The target was a tetratricopeptide repeat protein from the Bacteroidota/Chlorobiota group.

Target sequence: MQNTRLEQLKQYLLNEPDDSFLKYAIATEYIKLDQLDEALNYFTELVTTDENYVGTYYHLGKLYEKLSKKDDAEATYKKGLMIARKAGKMHAAAELQQALNSVLGLDYEDD

Starting nanobody, numbered sequentially: QVQLVESGGGLVQAGDSLRLSCAASGLTFSNALSGWFRQAPGREREFVASISDDGSTSYGTDSVKGRFAISRDNAKNTMYLQMNSLKPEDTAVYYCAAITLDPGSIPDLYWGQGTQVTVSS

Here is the predicted structure of the unmutated complex.
């Protein structure tokens, strides 16, 4: 199934190649389409250009888990957690801590 | 649940100004990436403008640059599009769109229902 929304977003990005909204939107469409390597490319760029976008670290970590790259997921969650705490974003920090605990196997009896 | 609701559309004359509003619930614009798109009859949806969580703005085409201004009022959780010097070519349904930066949320692009802007010559 062709995703015309994704194709449209990519056309917009050609005109505004540095727009973080468009990059983030494209990455989320790739996640929905289960095209994980493409989503990974956009999210890895976003963590370098927009390092304070806390949600990026969560999604990138989840992508690494799906790709069986647990060490990369752990490192990504740790960095996101540090950024979220520094910014005072405590709800985001709690979400990232929970994801980190899960990757490390520190969850209780319920996985 | 995220809801985005546009308002402020209508019928105006060429050269007029109009201000569109997008009110959000279930999402906070100060912790989101958001923007405006438009779709004219028989045409593809077009990117108009975006605003980051830190207030940085971007515009899609030279034809809207300098005439349109995106802004946000964090206290009202409302995003705006000020449209000046309107032309018949600006006639379209205008949509607000947003992506939350909160981790744990579904990574999705949320859309409003659209508001019609009609510019008569």
């Amino acid at each position: 199934m062709q995703n015309t929304r994704l194709e449209q977003l990519k056309q917009y990005l050609l005109n505004e190649p540095d727009d973080s909204f468009l990059k983030y939107a494209i990455a989320t469409e790739y996640i929905k389409l289960d095209q994980l390597d493409e989503a990974l490319n956009y999210f890895t760029e976003l963590v370098t250009t927009d390092e304070n976008y806390v949600g990026t670290y969560y999604h990138l970590g989840k992508l690494y888990e799906k790709l069986s790259k647990k060490d990369d997921a752990e490192a990504t969650y740790k960095k996101g957690l540090m950024i979220a705490r520094k910014a005072g974003k405590m709800h985001a920090a709690a979400e990232l801590q929970q994801a980190l605990n899960s990757v490390l196997g520190l969850d209780y009896e319920d996985d | 649940q995220v809801q985005l609701v546009e308002s402020g559309g209508g019928l105006v004359q060429a050269g007029d100004s109009l201000r569109l509003s997008c009110a959000a619930s279930g999402l906070t614009f100060s912790n989101a990436l958001s923007g405006w798109f438009r779709q004219a009859p028989g045409r593809e949806r077009e990117f108009v403008a975006s605003i980051s969580d830190d207030g940085s703005t971007s515009y899609g085409t030279d034809s809207v640059k300098g005439r349109f201004a995106i802004s946000r009022d964090n206290a009202k959780n409302t995003m705006y599009l000020q449209m000046n010097s309107l032309k018949p070519e600006d006639t379209a349904v205008y949509y607000c769109a947003a992506i939350t930066l909160d981790p744990g949320s579904i990574p999705d692009l949320y859309w409003g229902q659209g508001t019609q802007v009609t510019v008569s010559s």

All structures and binding outcomes here were predicted by computation, not measured.

## Variant 1: L33W and D108Y

Here L33W with D108Y sharply lowered predicted binding relative to the starting design, the first baseline. In CDR1, L33 had rested against target F21, Y24 and Y53, while D108 in CDR3 had formed a salt bridge with target K32. The variant could not be placed reliably, so crowding by tryptophan and loss of the charge pair remained only possible causes.

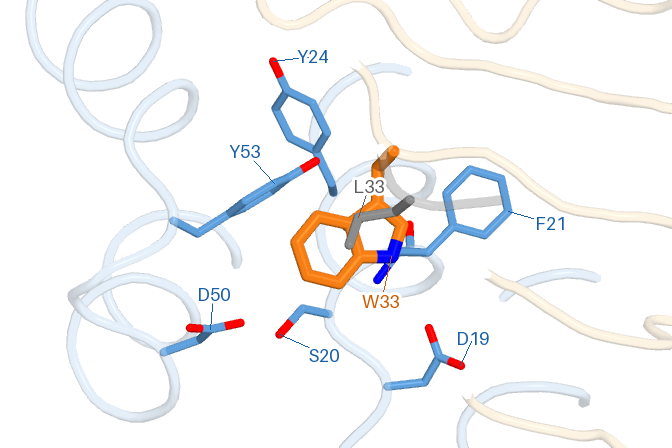
L33W near target F21, Y24 and Y53, with the old side chain gray, the new one orange and target residues blue. Only one of the repeated predictions is pictured each time, with dashes for its possible hydrogen bonds; the text counts only contacts that most of the models share.

## Variant 2: L33A and L109V

Against the baseline, the L33A and L109V variant lost on predicted affinity. A33 kept target F21 and Y53 but no longer reached Y24. In CDR3, V109 met target A25 instead of F21. Both substitutions shortened side chains, probably leaving the aromatic patch less covered.

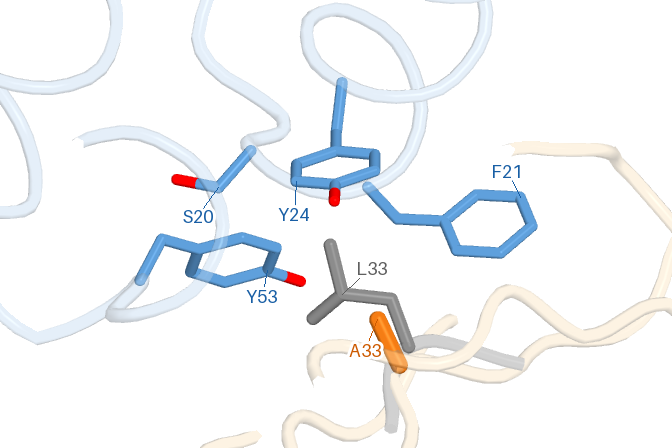
L33A beside target F21, Y24 and Y53.

## Variant 3: L33A

L33A alone was also predicted to bind more weakly than the baseline. Alanine retained only target F21, and framework contacts shifted, with binder R45 losing its backbone hydrogen bond to target Y12. A methyl group seemed too short to span the patch.

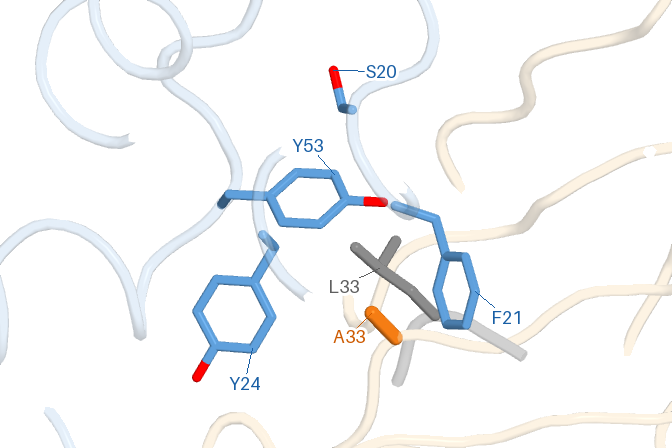
L33A with target S20, F21, Y24 and Y53.

## Variant 4: L101N and P107N

After L101N and P107N, the binder showed a large loss in computed affinity. In CDR3, L101 had lain against target Y24 and Y53 and shared a backbone hydrogen bond with G55, while P107 had leaned on target H59. No dependable binding geometry emerged. Small polar amides were plausibly poor replacements for these nonpolar contacts.

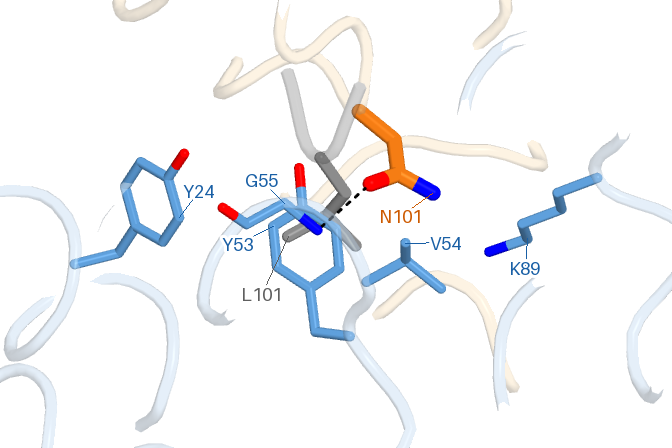
L101N near target Y24, Y53 and G55.

## Variant 5: P103R

Here P103R lowered predicted binding. The CDR3 proline had nestled among target G55, Y58, A92 and E95, whereas arginine only grazed E95 and formed no salt bridge despite its opposite charge. The site apparently suited a compact ring better than a long, flexible chain.

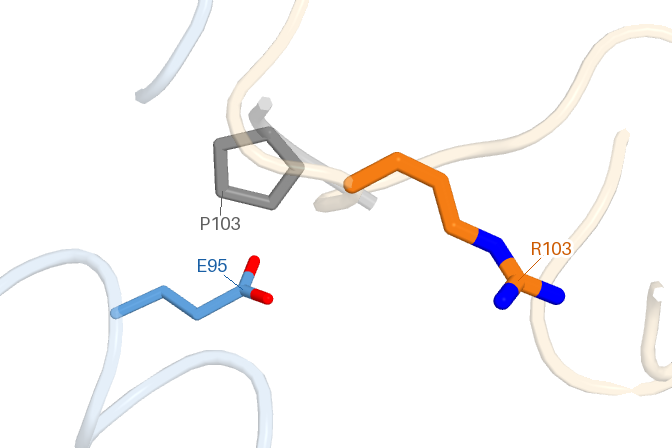
P103R near target E95, with the old binder overlaid on the new pose.

## Variant 6: Y59H and L101R

Against the baseline, the Y59H and L101R variant lost heavily on modelled affinity. Position 59 in CDR2 only brushed target E16 with either residue. R101 contacted target G55 but gave up leucine's packing against Y24 and Y53. That made a charge at this nonpolar contact the likelier cause, although it was not tested alone.

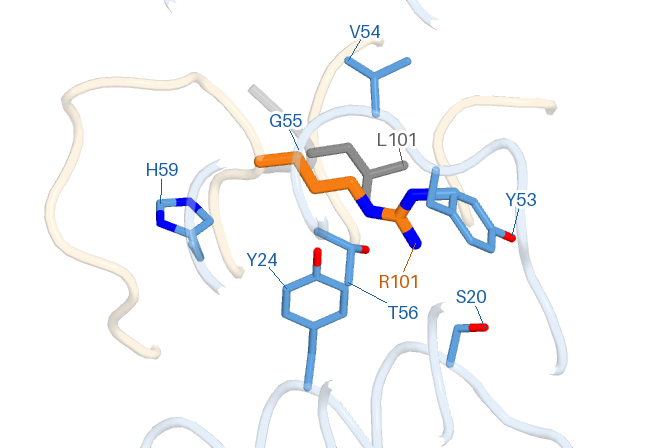
L101R among target Y24, Y53, G55 and H59.

## Variant 7: L33Q

The L33Q variant was predicted to bind more tightly than the baseline, and replaced it. Glutamine kept target Y24 and Y53 while letting go of F21. Elsewhere, binder D102 gained a backbone hydrogen bond to target H59, and binder W111 lost contact with target R5. Unlike alanine, glutamine presumably had the reach to cover the tyrosines, with an amide suited to their polar edges.

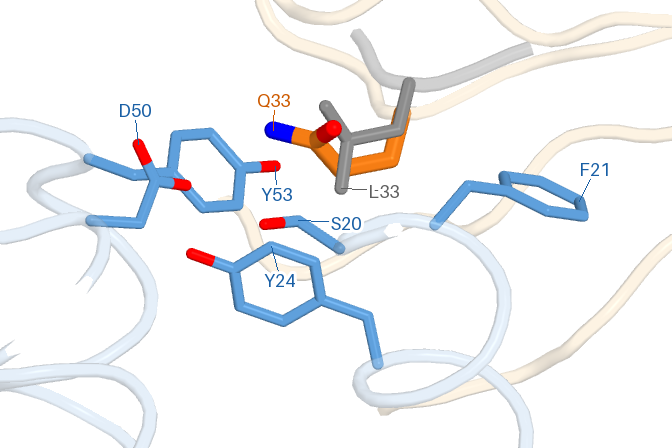
L33Q near target F21, Y24, D50 and Y53.

## Variant 8: P107G

After P107G, the binder showed a steep drop in predicted affinity. Proline had sat against target H59, and the glycine variant yielded no trustworthy complex. Removing the ring probably cost both a packing surface and rigidity in CDR3.

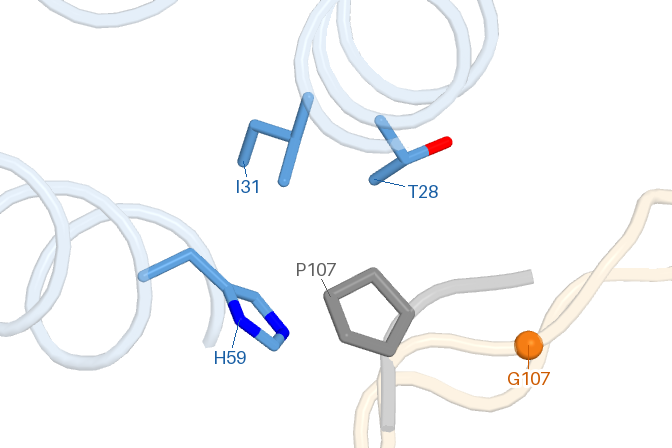
P107G near target T28, I31 and H59.

## Variant 9: D53K

Here D53K in CDR2 reduced computed binding. Lysine still lay against target Y53, but exchanged aspartate's salt bridge to target K89 for one to D50. Binder Q33 also lost its contact with target Y53. The new charge pair apparently did not compensate, perhaps because it put a positive charge near target K89.

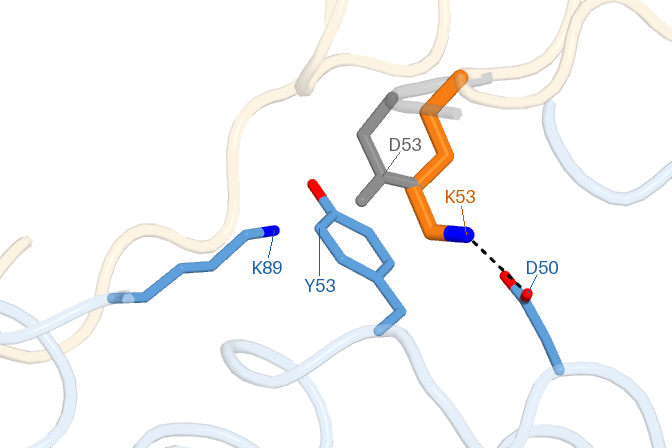
D53K with target D50, Y53 and K89.

## Variant 10: S58L and G104L

Against the baseline, the S58L and G104L variant fell far behind on predicted affinity. S58 in CDR2 had hydrogen-bonded to target D19, and G104 in CDR3 had skimmed target Y58 and E95. Losing the hydroxyl or crowding the loop could have been responsible, but the modelled complex was too uncertain to tell.

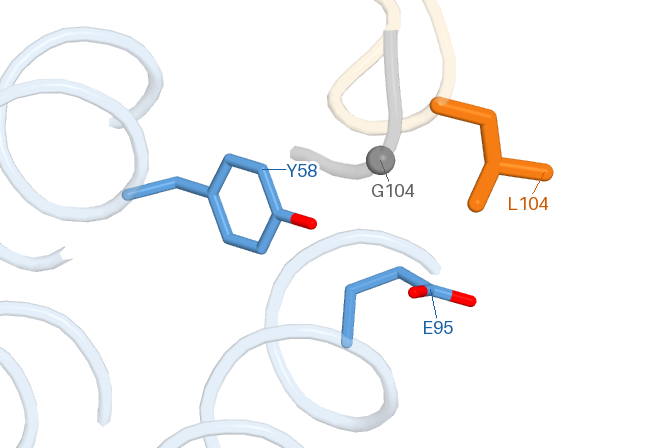
G104L beside target Y58 and E95.

## Variant 11: I99F

The I99F variant was expected to bind far more weakly than the baseline. I99 in CDR3 had fitted against target F21, Y24 and A25. Phenylalanine gave no reliable placement, suggesting that this nonpolar site lacked room for a rigid aromatic ring.

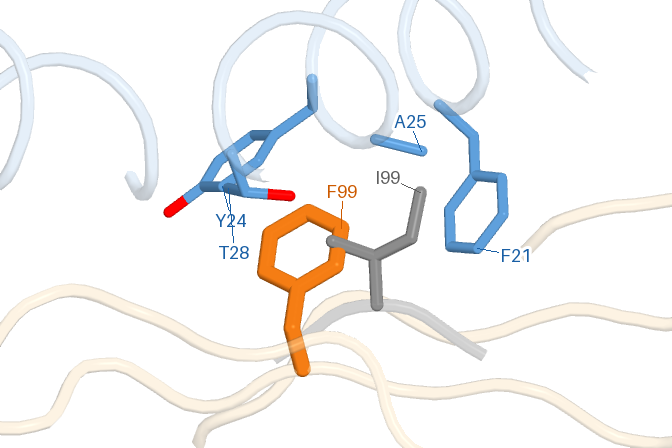
I99F near target F21, Y24, A25 and T28.

## Variant 12: A97F and A98Q

After A97F and A98Q, the binder showed a large loss in modelled affinity. Both alanines, at the base of CDR3, had made only glancing contact with target F21. The variant had no credible bound arrangement. Larger side chains may have disturbed the footing of the loop.

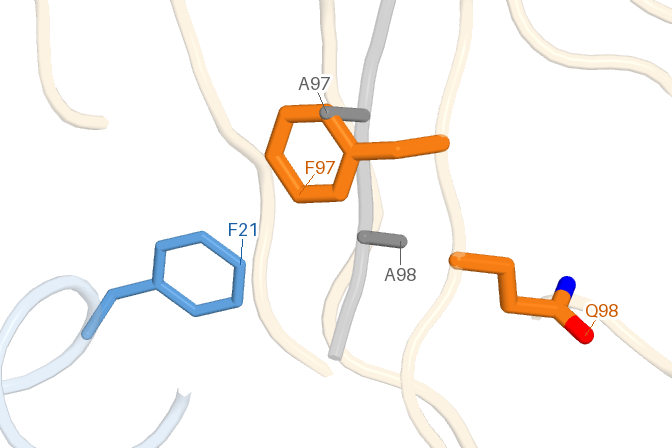
A97F and A98Q near target F21.

## Variant 13: A32S and D53W

Here A32S with D53W raised predicted binding, and both entered the baseline. Position 32 in CDR1 stayed at the fringe of target Y53. W53 gave up the salt bridge to target K89, but hydrogen-bonded to D50 and covered N52 as well as Y53. The broad indole with its hydrogen-bond donor was the more plausible contributor, though neither substitution was isolated.

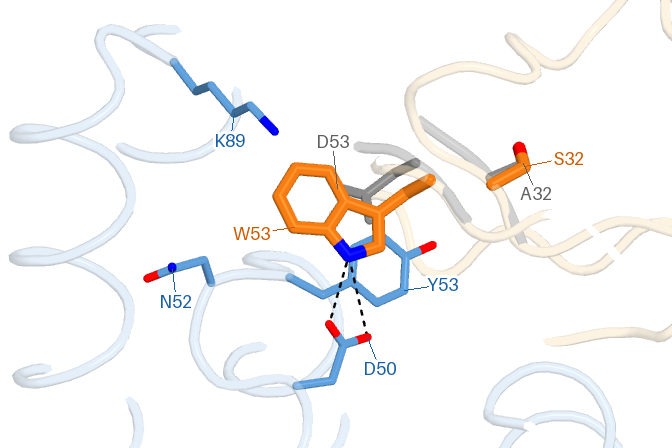
D53W and A32S with target D50, N52, Y53 and K89.

## Variant 14: N31R and L101Y

Against the baseline, the N31R and L101Y variant lost by a wide margin on computed affinity. R31 in CDR1 traded a backbone hydrogen bond to target Y53 for a salt bridge to E95. Y101 hydrogen-bonded to that same glutamate and met target Y58, but left Y24 and Y53. Binder W53 and D102 also lost their hydrogen bonds. The new polar contacts seemingly could not replace leucine's fit.

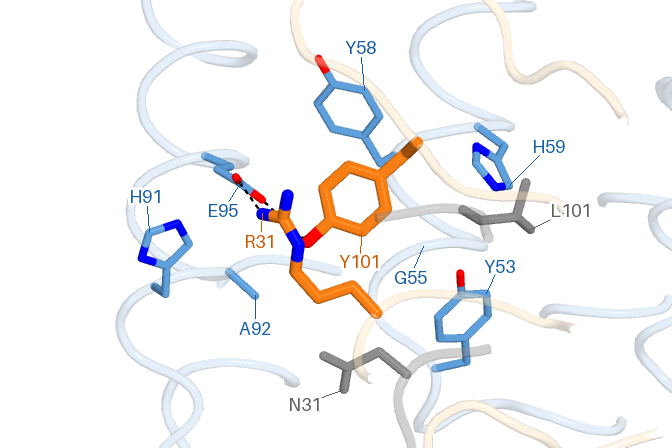
L101Y and N31R near target Y53, Y58, H59 and E95.

## Variant 15: S105G

The S105G variant and the baseline were predicted to bind about equally, so serine stayed. This CDR3 residue had only brushed target H59, and glycine lightly touched Y58 too. Binder N31 gained a hydrogen bond to target K89 without evident benefit. The serine side chain appeared to contribute little.

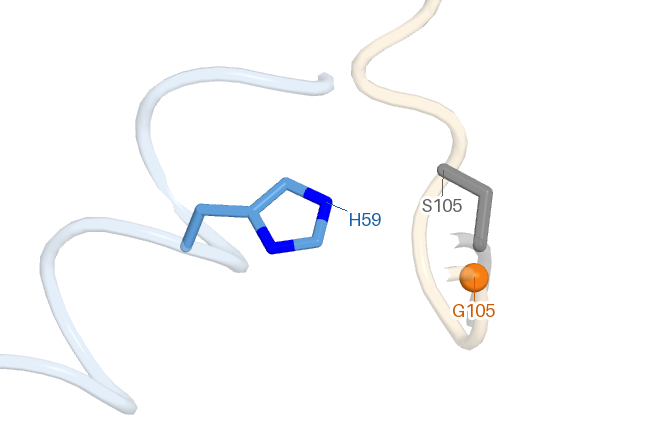
S105G beside target H59.

## Variant 16: D102N

After D102N, the binder showed near parity with the baseline in predicted affinity, and the substitution was not kept. Both residues made a backbone hydrogen bond to target H59, suggesting that the charge mattered little. Neighbouring binder L101 gained contact with target T56 but lost its own backbone bond to H59.

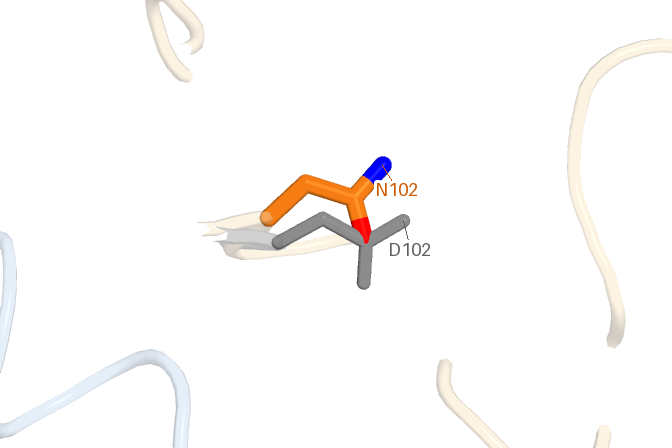
D102N, with no target residue close enough to draw.

## Variant 17: Y59A and T100I

Here Y59A with T100I raised modelled binding, and both were carried forward. Y59 had grazed target E16 and T100 had grazed target Y53, but neither replacement made a lasting contact. Framework F47 gained packing against target E16 and F21, and framework T61 against E16, while binder S58 lost target D19 and binder L101 lost target G55. Removing the tyrosine may have let the framework settle closer, but the contacts did not clearly explain the gain.

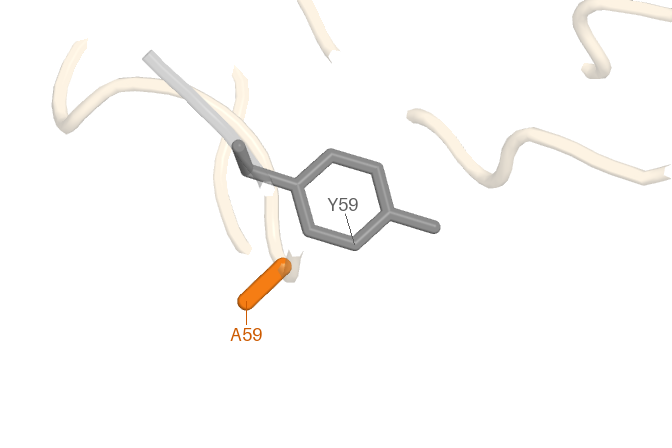
Y59A, with the old binder overlaid on the new pose and no target residue near enough to draw.

## Variant 18: N31E and P103N

Against the baseline, the N31E and P103N variant lost heavily on predicted affinity. E31 dropped the backbone hydrogen bond to target Y53 and merely skimmed H91. Proline had fitted among target V54, G55, Y58, A92 and E95, whereas N103 hardly reached Y58 and E95. As with P103R, losing the compact ring probably hurt, although N31E may have contributed.

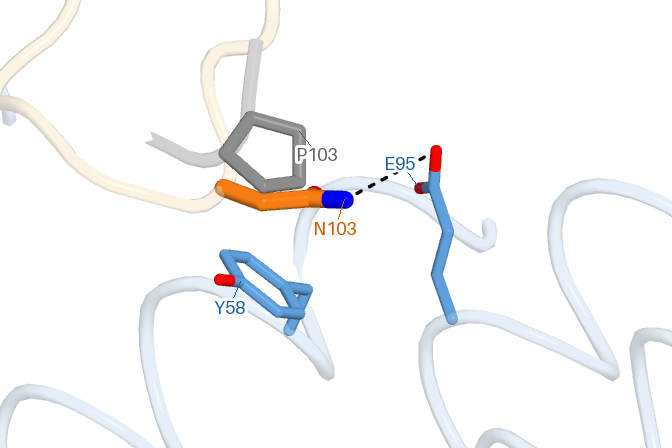
P103N near target Y58 and E95, with the old binder overlaid on the new pose.

## Variant 19: W53D and L101Q

The W53D and L101Q variant was computed to bind far more weakly than the baseline. D53 recovered the salt bridge to target K89 but lost tryptophan's contacts with D50, N52 and Y53. Q101 hydrogen-bonded to target Y24 and touched G55, but left F43, Y53 and H59. Polar pairings again seemed a poor exchange for broad packing.

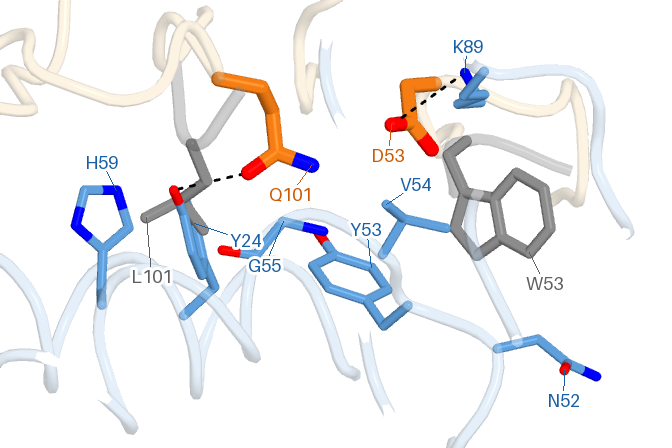
L101Q and W53D near target Y24, N52, Y53, G55 and K89.

## Final design

The best design was variant 17, carrying A32S, L33Q, D53W, Y59A and T100I. Its predicted binding was far better than that of the starting nanobody.

Final sequence: QVQLVESGGGLVQAGDSLRLSCAASGLTFSNSQSGWFRQAPGREREFVASISWDGSTSAGTDSVKGRFAISRDNAKNTMYLQMNSLKPEDTAVYYCAAIILDPGSIPDLYWGQGTQVTVSS

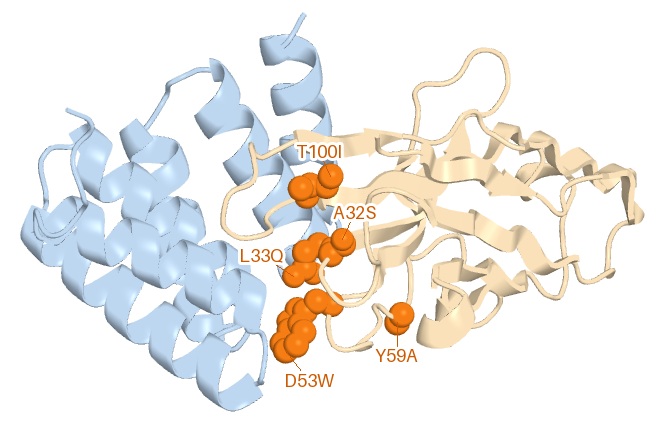
The final complex, with the target pale blue, the binder pale orange and side chains changed from the start as orange spheres.

## What the predictions favored

The predictions favored close packing over target F21, Y24 and Y53, with aliphatic I99 and L101, a glutamine at binder position 33 and tryptophan at 53. In the final model, Q33 and W53 both hydrogen-bonded to target D50. Prolines suited binder positions 103, near target Y58, and 107, against target T28, I31 and H59.

Around this core, framework F37 and F47 covered target Y12 and F21, binder S50 hydrogen-bonded to target D19, and binder D108 paired with target K32, though none was tested alone. Positions 102 and 105 tolerated modest changes, and A59 with I100 was favored as a pair.

The predictions disfavored alanine at 33, lysine at 53, extra bulk at 97 to 99 and replacement of either proline. Every variant that replaced L101 fared far worse, although each carried a second substitution. New salt bridges did not rescue variants that gave up packing on the target's tyrosines.